A glutamine on one of the target's helices, flanked by two alanines, stands out as a polar handle on a site made largely of small and nonpolar residues. The target is a DUF4286 family protein from Sphingomonadaceae, possibly just one domain of it, and the binder is an antibody Fv. Every structure and binding effect here is computed, and none is measured.

Target: MASYILVVPSNAKPGQDEEYNRWYDDTHLGDLLAIPGVTKGRRFNADPASPSPPEANYLAIYEIEAEDGAEVLAELGRRAQAGEMEISPTLDTASARMMLYKAR

Starting Fv: VH: QVQLVQSGAEVKKPGSSVKVSCKASGGSSSIKAASWVRQAPGQGLEWMGGINLFYGTINYAQKFQGRVTITADESTSTAYMELSSLRSEDTAVYYCARGYEDTFNEGILDIWGQGTMVTVSS VL: DIQMTQSPSTLSASVGDRVTITCRASQSIRNVLAWYQQKPGKAPKLLIYKASTLQSGVPSRFSGSGSGTEFTLTISSLQPDDFATYYCQQYRDPPVTFGGGTKVEIK

Predicted starting complex, target first:
Amino acid sequence: MASYILVVPSNAKPGQDEEYNRWYDDTHLGDLLAIPGVTKGRRFNADPASPSPPEANYLAIYEIEAEDGAEVLAELGRRAQAGEMEISPTLDTASARMMLYKAR
Amino acid sequence: QVQLVQSGAEVKKPGSSVKVSCKASGGSSSIKAASWVRQAPGQGLEWMGGINLFYGTINYAQKFQGRVTITADESTSTAYMELSSLRSEDTAVYYCARGYEDTFNEGILDIWGQGTMVTVSS
Amino acid sequence: DIQMTQSPSTLSASVGDRVTITCRASQSIRNVLAWYQQKPGKAPKLLIYKASTLQSGVPSRFSGSGSGTEFTLTISSLQPDDFATYYCQQYRDPPVTFGGGTKVEIK
């Protein structure tokens, strides 16, 4: 068993932030938290105090407890592919990244 | 409008390898997910494998496991498929395909390349 | 692996006919099924996904139905442009698998 964080910066499409945030808060966070091994999730705004520009306007961070974090990512991809997880058309998919870090 | 442009036709000898490229251009041209499908003359569609750079997954059909390598270079918007230990039965048109504009779903193949004919003959 | 069995393999029909093509999955795929049309020398074209959702630009004479293990593609009134080969495809679980195809020929 190992601990990870999953770091997911992304943007809404231009002018669609309200609907994007509603989908993220009301649907997407819950869909991620339903995946076995995902224990916590929280969202953040880019802050103007940041010394370097944040990668995107929004960030989600999830905590994961799993034997292999790659298997959690594979299940996430399978659910998205199978339509078991709604992806809003307001998401700017080109801006989205998914980065996995393992606890030291 | 996004288009997928594949590398040109190839003639190969048995036992060699082939690497087919697939470049996305136009519109929102990033490649994060791609599938490779082949079709032998007069035969049906056969999925070879797919790559999803967003989730970090690569899947291969059992039949090609060990002979196929699929990669993608997001910075050049290009996906690659390499098939090794070629046999005459590998003579086919090889297609790359990309899912919806959302790119996170490589299962629904909306955008297809023009196909690359690979002929394996002695 | 999920096997897709498509029938018939070949179908002869006339313009105006109602055409029905069947696809069976070896295990439940719920509604995670797509249909493709392919003409000779061309790449396949997506017609339907999620078993019954028409892709943009596809004529309304095409419809899909079914769930679980049994699926049907229907062309309500066959047109000259519809003589082609049709494939079903499951995308519920990797590896993605296609049916064997149904060639629709002019009678």
């Amino acid at each position: 068993m190992a601990s990870y964080i999953l770091v997911v910066p992304s943007n809404a499409k231009p002018g669609q932030d309200e609907e994007y945030n509603r989908w993220y808060d009301d649907t997407h966070l819950g869909d991620l938290l339903a995946i076995p091994g995902v224990t916590k999730g929280r969202r953040f705004n880019a802050d103007p105090a940041s010394p370097s520009p944040p990668e995107a306007n929004y960030l989600a961070i999830y905590e994961i407890e799993a034997e292999d974090g790659a298997e959690v990512l594979a299940e996430l991809g399978r659910r998205a592919q199978a339509g078991e997880m709604e992806i809003s058309p307001t998401l700017d998919t080109a801006s989205a990244r998914m980065m996995l870090y393992k606890a030291r | 409008q996004v288009q997928l442009v594949q590398s040109g036709a190839e003639v190969k000898k048995p036992g060699s390898s082939v690497k087919v490229s697939c470049k996305a251009s136009g519109g929102s041209s990033s490649i994060k997910a791609a599938s490779w499908v082949r079709q032998a003359p007069g035969q049906g569609l056969e999925w070879m494998g797919g790559i999803n750079l967003f989730y970090g997954t690569i899947n291969y059909a059992q039949k090609f496991q060990g002979r196929v390598t699929i990669t993608a270079d997001e910075s050049t918007s290009t996906a690659y498929m390499e098939l090794s230990s070629l046999r005459s039965e590998d003579t086919a048109v090889y297609y790359c395909a990309r899912g919806y504009e959302d790119t996170f779903n490589e299962g629904i193949l909306d955008i297809w390349g023009q196909g690359t004919m690979v002929t394996v003959s002695s | 692996d999920i096997q897709m069995t498509q029938s018939p393999s070949t179908l002869s029909a006339s313009v105006g006919d109602r055409v029905t093509i069947t696809c069976r999955a070896s295990q439940s795929i719920r509604n995670v099924l797509a249909w493709y049309q392919q003409k000779p020398g061309k790449a396949p074209k997506l017609l339907i996904y999620k078993a019954s959702t028409l892709q943009s630009g596809v004529p309304s004479r095409f419809s899909g139905s079914g769930s679980g293990t049994e699926f049907t593609l229907t062309i309500s009134s066959l047109q000259p442009d519809d003589f082609a080969t049709y494939y079903c495809q499951q995308y519920r679980d990797p590896p993605v698998t296609f049916g064997g195809g149904t060639k629709v020929e002019i009678k």

Numbering is sequential along each chain rather than by an antibody scheme. Binder residues are labelled heavy or light, and unlabelled residues are the target's.

At the start, heavy F54, Y55 and T57 in CDR-H2 cover a patch that includes A74, L76 and M98. Heavy K32 and F104 meet the stretch around T93, heavy N105 and light Y91 hydrogen-bond to the glutamine, Q81, and light R30 forms a salt bridge with E84. This Fv is the current lead.

The first design is heavy Y55W, replacing a tyrosine that lies against L76, G77, A80 and M98. Predicted binding is weaker. Tryptophan covers the same residues, so its larger ring seems to add bulk without finding new partners. Elsewhere, light R92 pairs with E84 and light R30 stops packing against it.

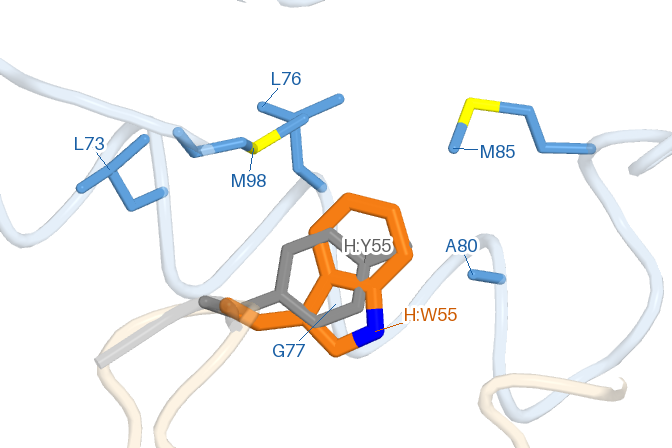
Heavy Y55W near L76, G77, A80 and M98, with the old side chain gray, the new one orange and the target's residues blue. These views use one predicted model apiece and draw its polar contacts as dashes; the description keeps to bonds found in a majority of the models.

Next come light R30K, Y91S and R92K, changing the partner of E84, a tyrosine that packs and bonds to Q81, and an arginine that only grazes R78, Q81 and A82. This design ranks better and becomes the current lead. Light K92 rests on A82 and takes over the E84 salt bridge despite the nearby positive R78, while light K30 and S91 make little contact. Smaller side chains may fit more easily here, but no edit can be credited individually.

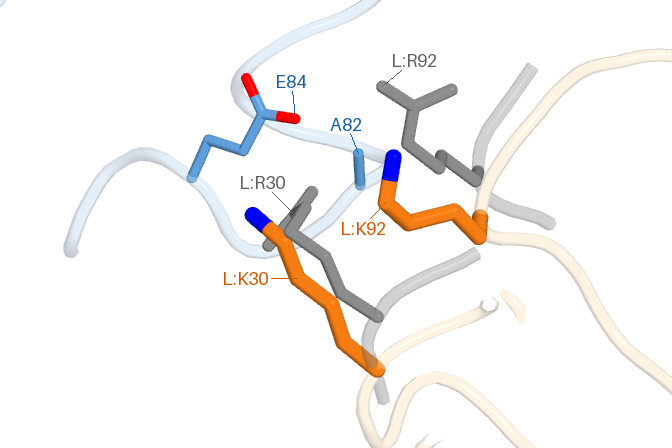
Light R92K and R30K beside A82 and E84.

Heavy T103D puts a negative charge on a CDR-H3 position that just brushes I87. The design ranks about the same, so the current lead stays. Aspartate also just brushes I87, apparently finding no use for its charge.

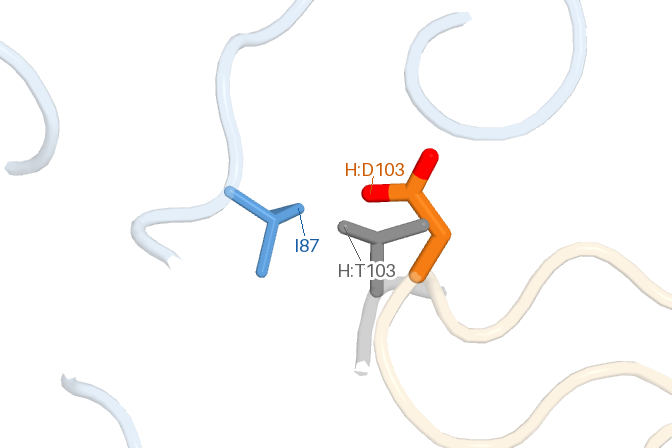
Heavy T103D beside I87.

Light V32L lengthens a CDR-L1 side chain that sits against A82. By the score, the design is far inferior. Leucine still meets A82, so the contacts don't explain the drop, though space may be tight.

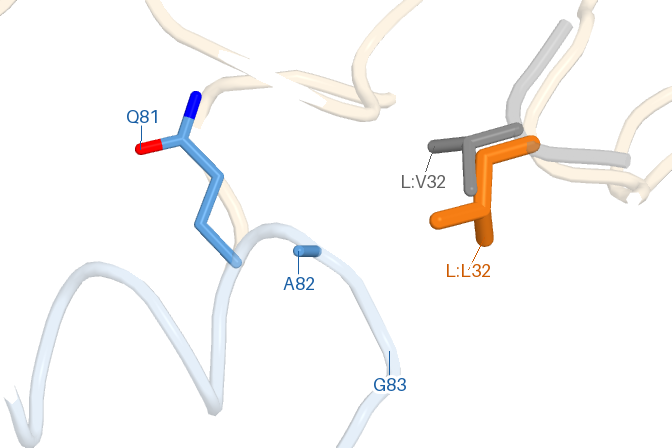
Light V32L near Q81, A82 and G83.

Heavy K32L, F104P and E106L together replace a lysine bonded to the A96 backbone, a ring lying on L91 and T93, and a glutamate at the fringe of Q81. This Fv is much less likely to bind, by the model, and gets no reliable placement on the target. Leucine's side chain cannot donate the lysine's hydrogen bond and proline restricts the loop, so there are several suspects.

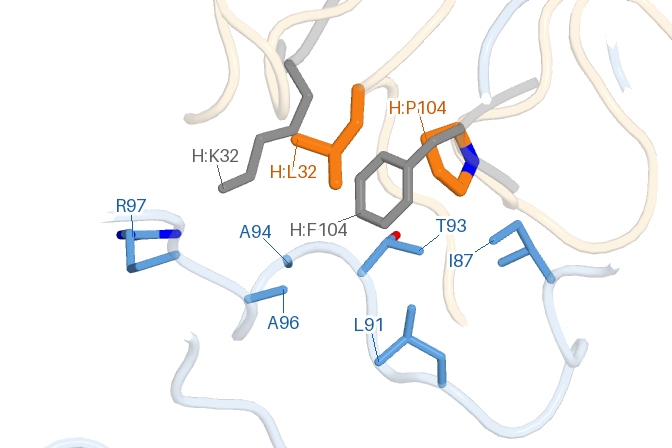
Heavy F104P and K32L near L91, T93 and A96.

Heavy F104S exchanges that same ring on L91 and T93 for a small polar group. Predicted binding is much weaker. Serine contacts I87 instead, and the position probably needs nonpolar bulk, either to cover the target or to support CDR-H3.

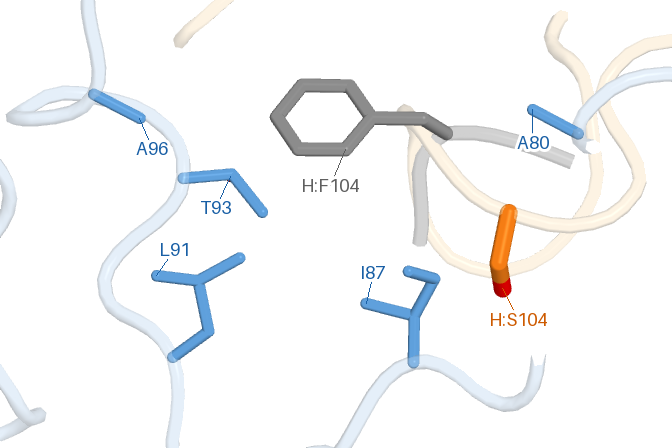
Heavy F104S near I87, L91 and T93.

The following design pairs heavy E101D with light S91M, where the old residues skim T93 and the Q81–A82 stretch, respectively. It ranks worse. The aspartate now packs against T93, while the methionine stays marginal. An added contact evidently need not help, and the cost could come from either edit.

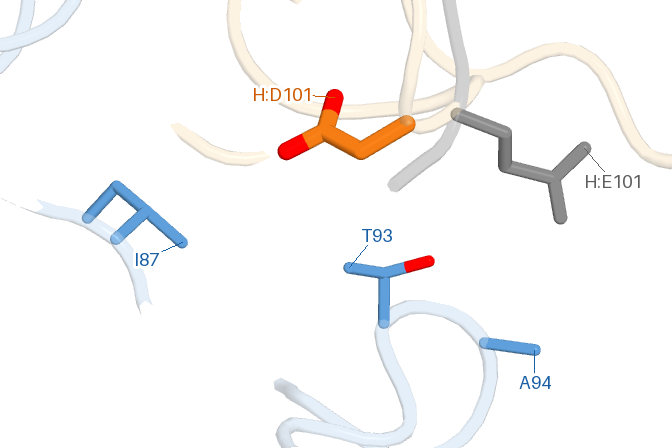
Heavy E101D near I87, T93 and A94.

Heavy F104W enlarges the ring over L91 and T93, and light S91D adds a charge at the edge of Q81 and A82. By the model, the pair is far less likely to bind. The complex is too uncertain to read contacts from, but an oversized ring and a poorly solvated acid are both plausible causes.

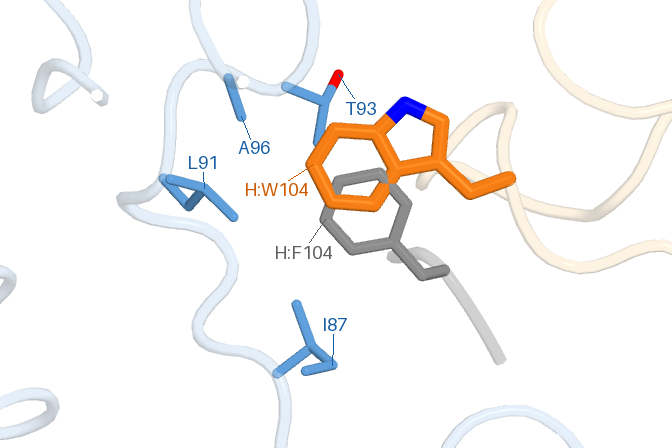
Heavy F104W near L91, T93 and A96.

In heavy E101H with N105S, the outgoing glutamate hardly reaches T93 and the asparagine lies against Q81. The result is inferior by the score. Histidine gains a backbone hydrogen bond with T93, but the shorter serine nearly loses Q81, which may outweigh the gain.

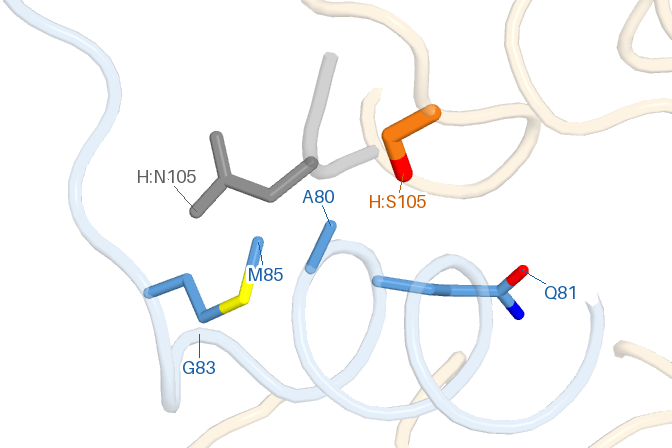
Heavy N105S near A80, Q81 and G83.

Heavy K32R, at the lysine bonded to the A96 backbone, is now combined with heavy T103D, at the threonine brushing I87. Predicted binding is stronger, and both edits join the current lead. Arginine bonds to the backbones of both T93 and A96, despite the like charge of R97, and the aspartate settles against I87. Heavy T103D alone was neutral, so the likely driver is arginine's broad group of hydrogen-bond donors, perhaps with help from the aspartate.

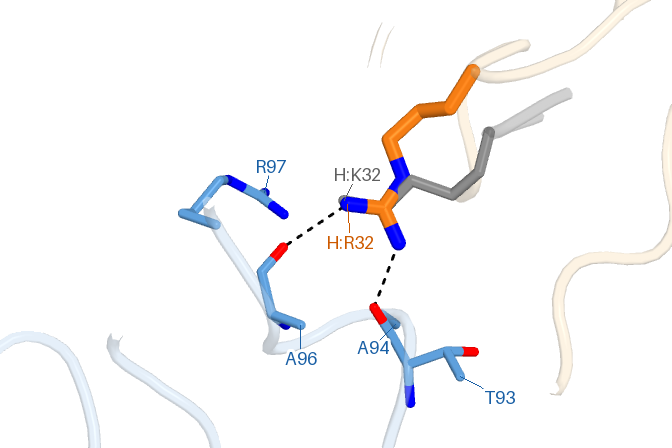
Heavy K32R beside T93, A94, A96 and R97.

Heavy Y55G, E101I and F104L alter the tyrosine on the L76–M98 patch, a glutamate whose backbone now bonds with T93, and the ring on L91 and T93. The design ranks far worse, with no dependable binding geometry. Stripping away the tyrosine side chain looks costly, although the other edits could contribute.

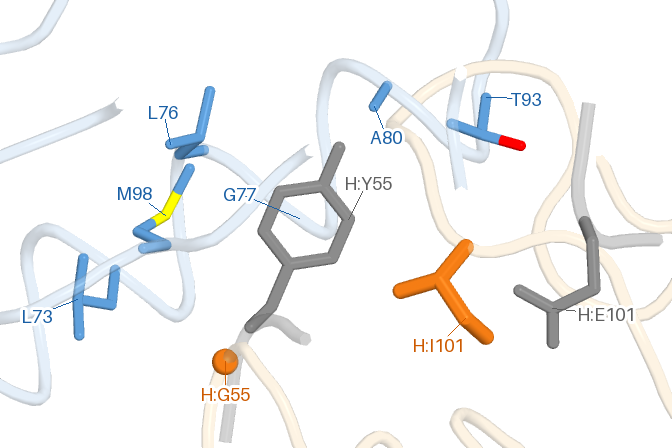
Heavy Y55G and E101I, laid onto the earlier design's pose, near L76, T93 and M98.

Another design combines heavy Y55K and F104L, at those two aromatic positions, with light K92H, at the lysine resting on A82. Predicted binding is far weaker, and the placement is again uncertain. A charged lysine is probably a poor match for the leucine and methionine under the tyrosine, but that edit is not isolated.

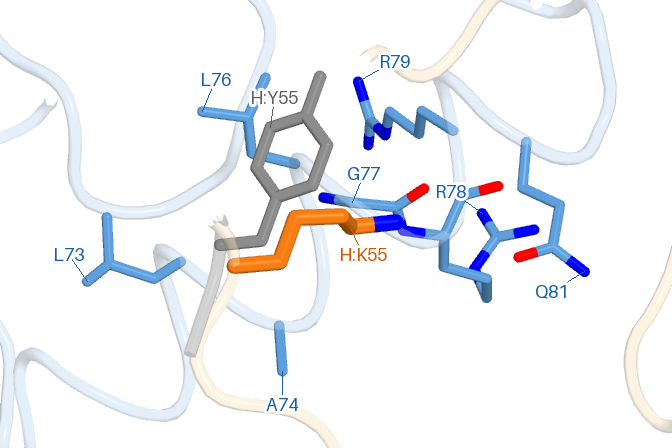
Heavy Y55K, laid onto the earlier design's pose, near L73, L76 and G77.

Heavy R32N and T57Y replace the arginine bonded to T93 and A96 and the threonine against A74. By the score, this one is much inferior. The tyrosine spans A74 and G77 and hydrogen-bonds to Q81, but the asparagine holds no lasting contact, and heavy E101 loses its bond with T93. Asparagine is presumably too short to do arginine's job.

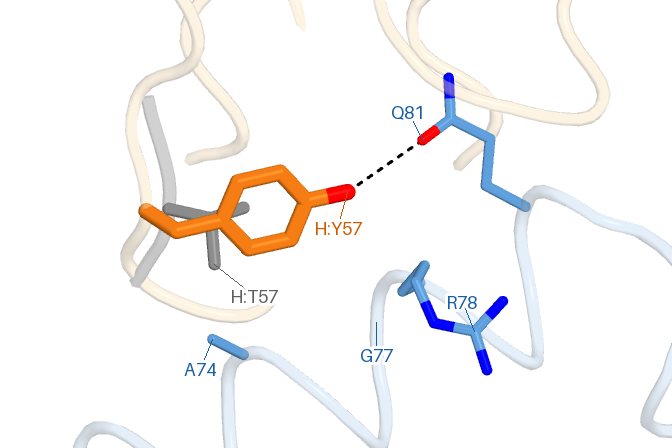
Heavy T57Y near A74, G77 and Q81.

Heavy F104I puts a branched aliphatic side chain in place of the ring on L91 and T93. The design is more likely to bind, by the model, and becomes the current lead. Isoleucine itself keeps no steady hold on the target. Instead, heavy R32 packs against A94, heavy D103 leaves I87 and hydrogen-bonds to T93, and heavy E106 trades packing on Q81 for a backbone hydrogen bond. Isoleucine may let CDR-H3 seat better while keeping the bulk that serine lacked. Leucine appeared here only alongside other edits, so its own effect is unknown.

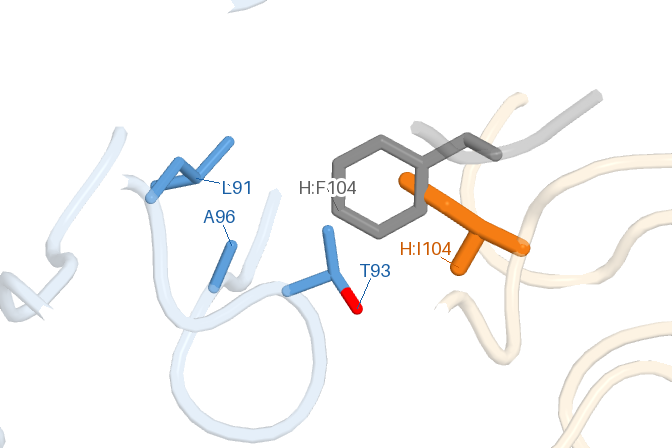
Heavy F104I near L91, T93 and A96.

Heavy D103F swaps the aspartate bonded to T93 for an aromatic ring. It ranks much worse. The ring lies on T93 and A96, but the Fv shifts, and heavy E106 and light S91 lose hydrogen bonds to Q81. New packing and a salt bridge from heavy E101 to K13 apparently cannot compensate.

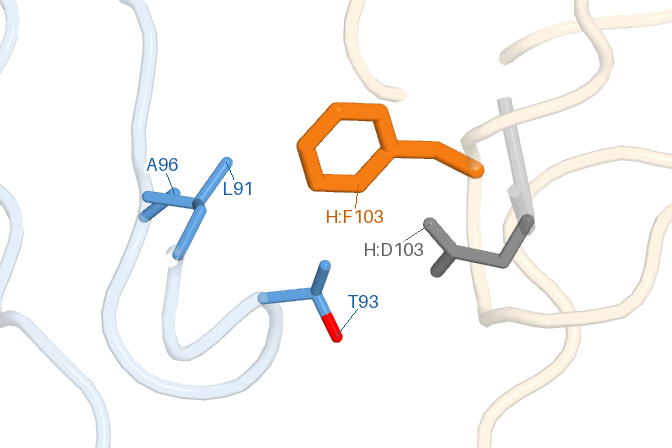
Heavy D103F near L91, T93 and A96, with the old binder laid onto the new pose.

Heavy R32P, heavy D103N and light V32I change the arginine spanning T93 to A96, the aspartate bonded to T93, and a valine now only skirting Q81, A82 and G83. Predicted binding is much weaker. Isoleucine packs against A82, but neither proline nor asparagine stays in contact, and the shifted Fv loses those same bonds to Q81. Losing the grip around T93 is the likeliest explanation, though the edits can't be separated.

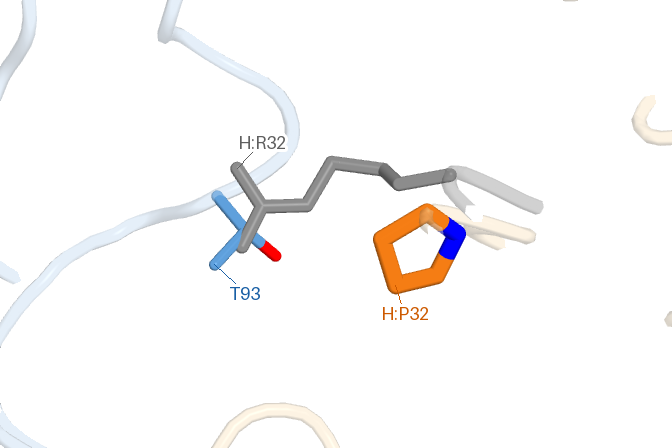
Heavy R32P beside T93, with the old binder laid onto the new pose.

The best design overall carries heavy K32R, T103D and F104I with light R30K, Y91S and R92K. It ranks far better than the start, and its interface is predicted with confidence.

Final Fv: VH: QVQLVQSGAEVKKPGSSVKVSCKASGGSSSIRAASWVRQAPGQGLEWMGGINLFYGTINYAQKFQGRVTITADESTSTAYMELSSLRSEDTAVYYCARGYEDDINEGILDIWGQGTMVTVSS VL: DIQMTQSPSTLSASVGDRVTITCRASQSIKNVLAWYQQKPGKAPKLLIYKASTLQSGVPSRFSGSGSGTEFTLTISSLQPDDFATYYCQQSKDPPVTFGGGTKVEIK

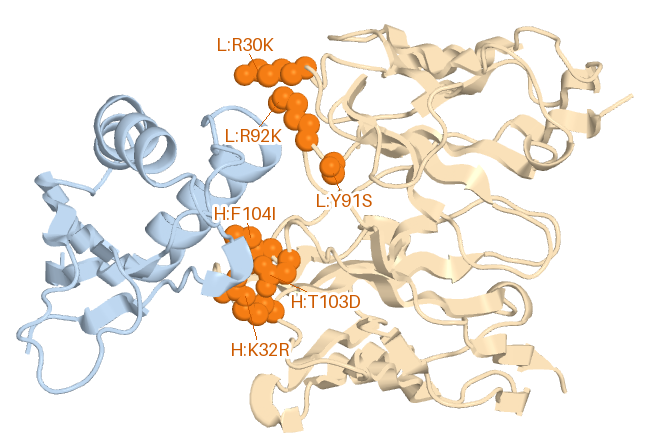
The final complex, with the target pale blue, the binder pale orange and side chains that differ from the start as orange spheres.

The predictions favor hydrogen bonds in two places, supported by nonpolar packing. Around T93 and A96, they favor a long donor, arginine, at heavy 32, with aspartate at heavy 103 and isoleucine beside it at heavy 104. At Q81, the bonds come from heavy N105, the heavy E106 backbone and a small serine at light 91. Heavy Y55 covers L76, G77 and M98, where tyrosine is preferred to tryptophan. Heavy F54, never varied, covers A96 to M98, while heavy T57 meets A74 and light K92 meets A82.

The predictions argue against leucine at light 32, serine at heavy 104 and phenylalanine at heavy 103. Less certainly, since the edits came in groups, they disfavor shorter or nonpolar residues at heavy 32 and losing the ring at heavy 55. Extra contact with the target is no sure gain, especially when it disturbs the bonds at T93 and Q81.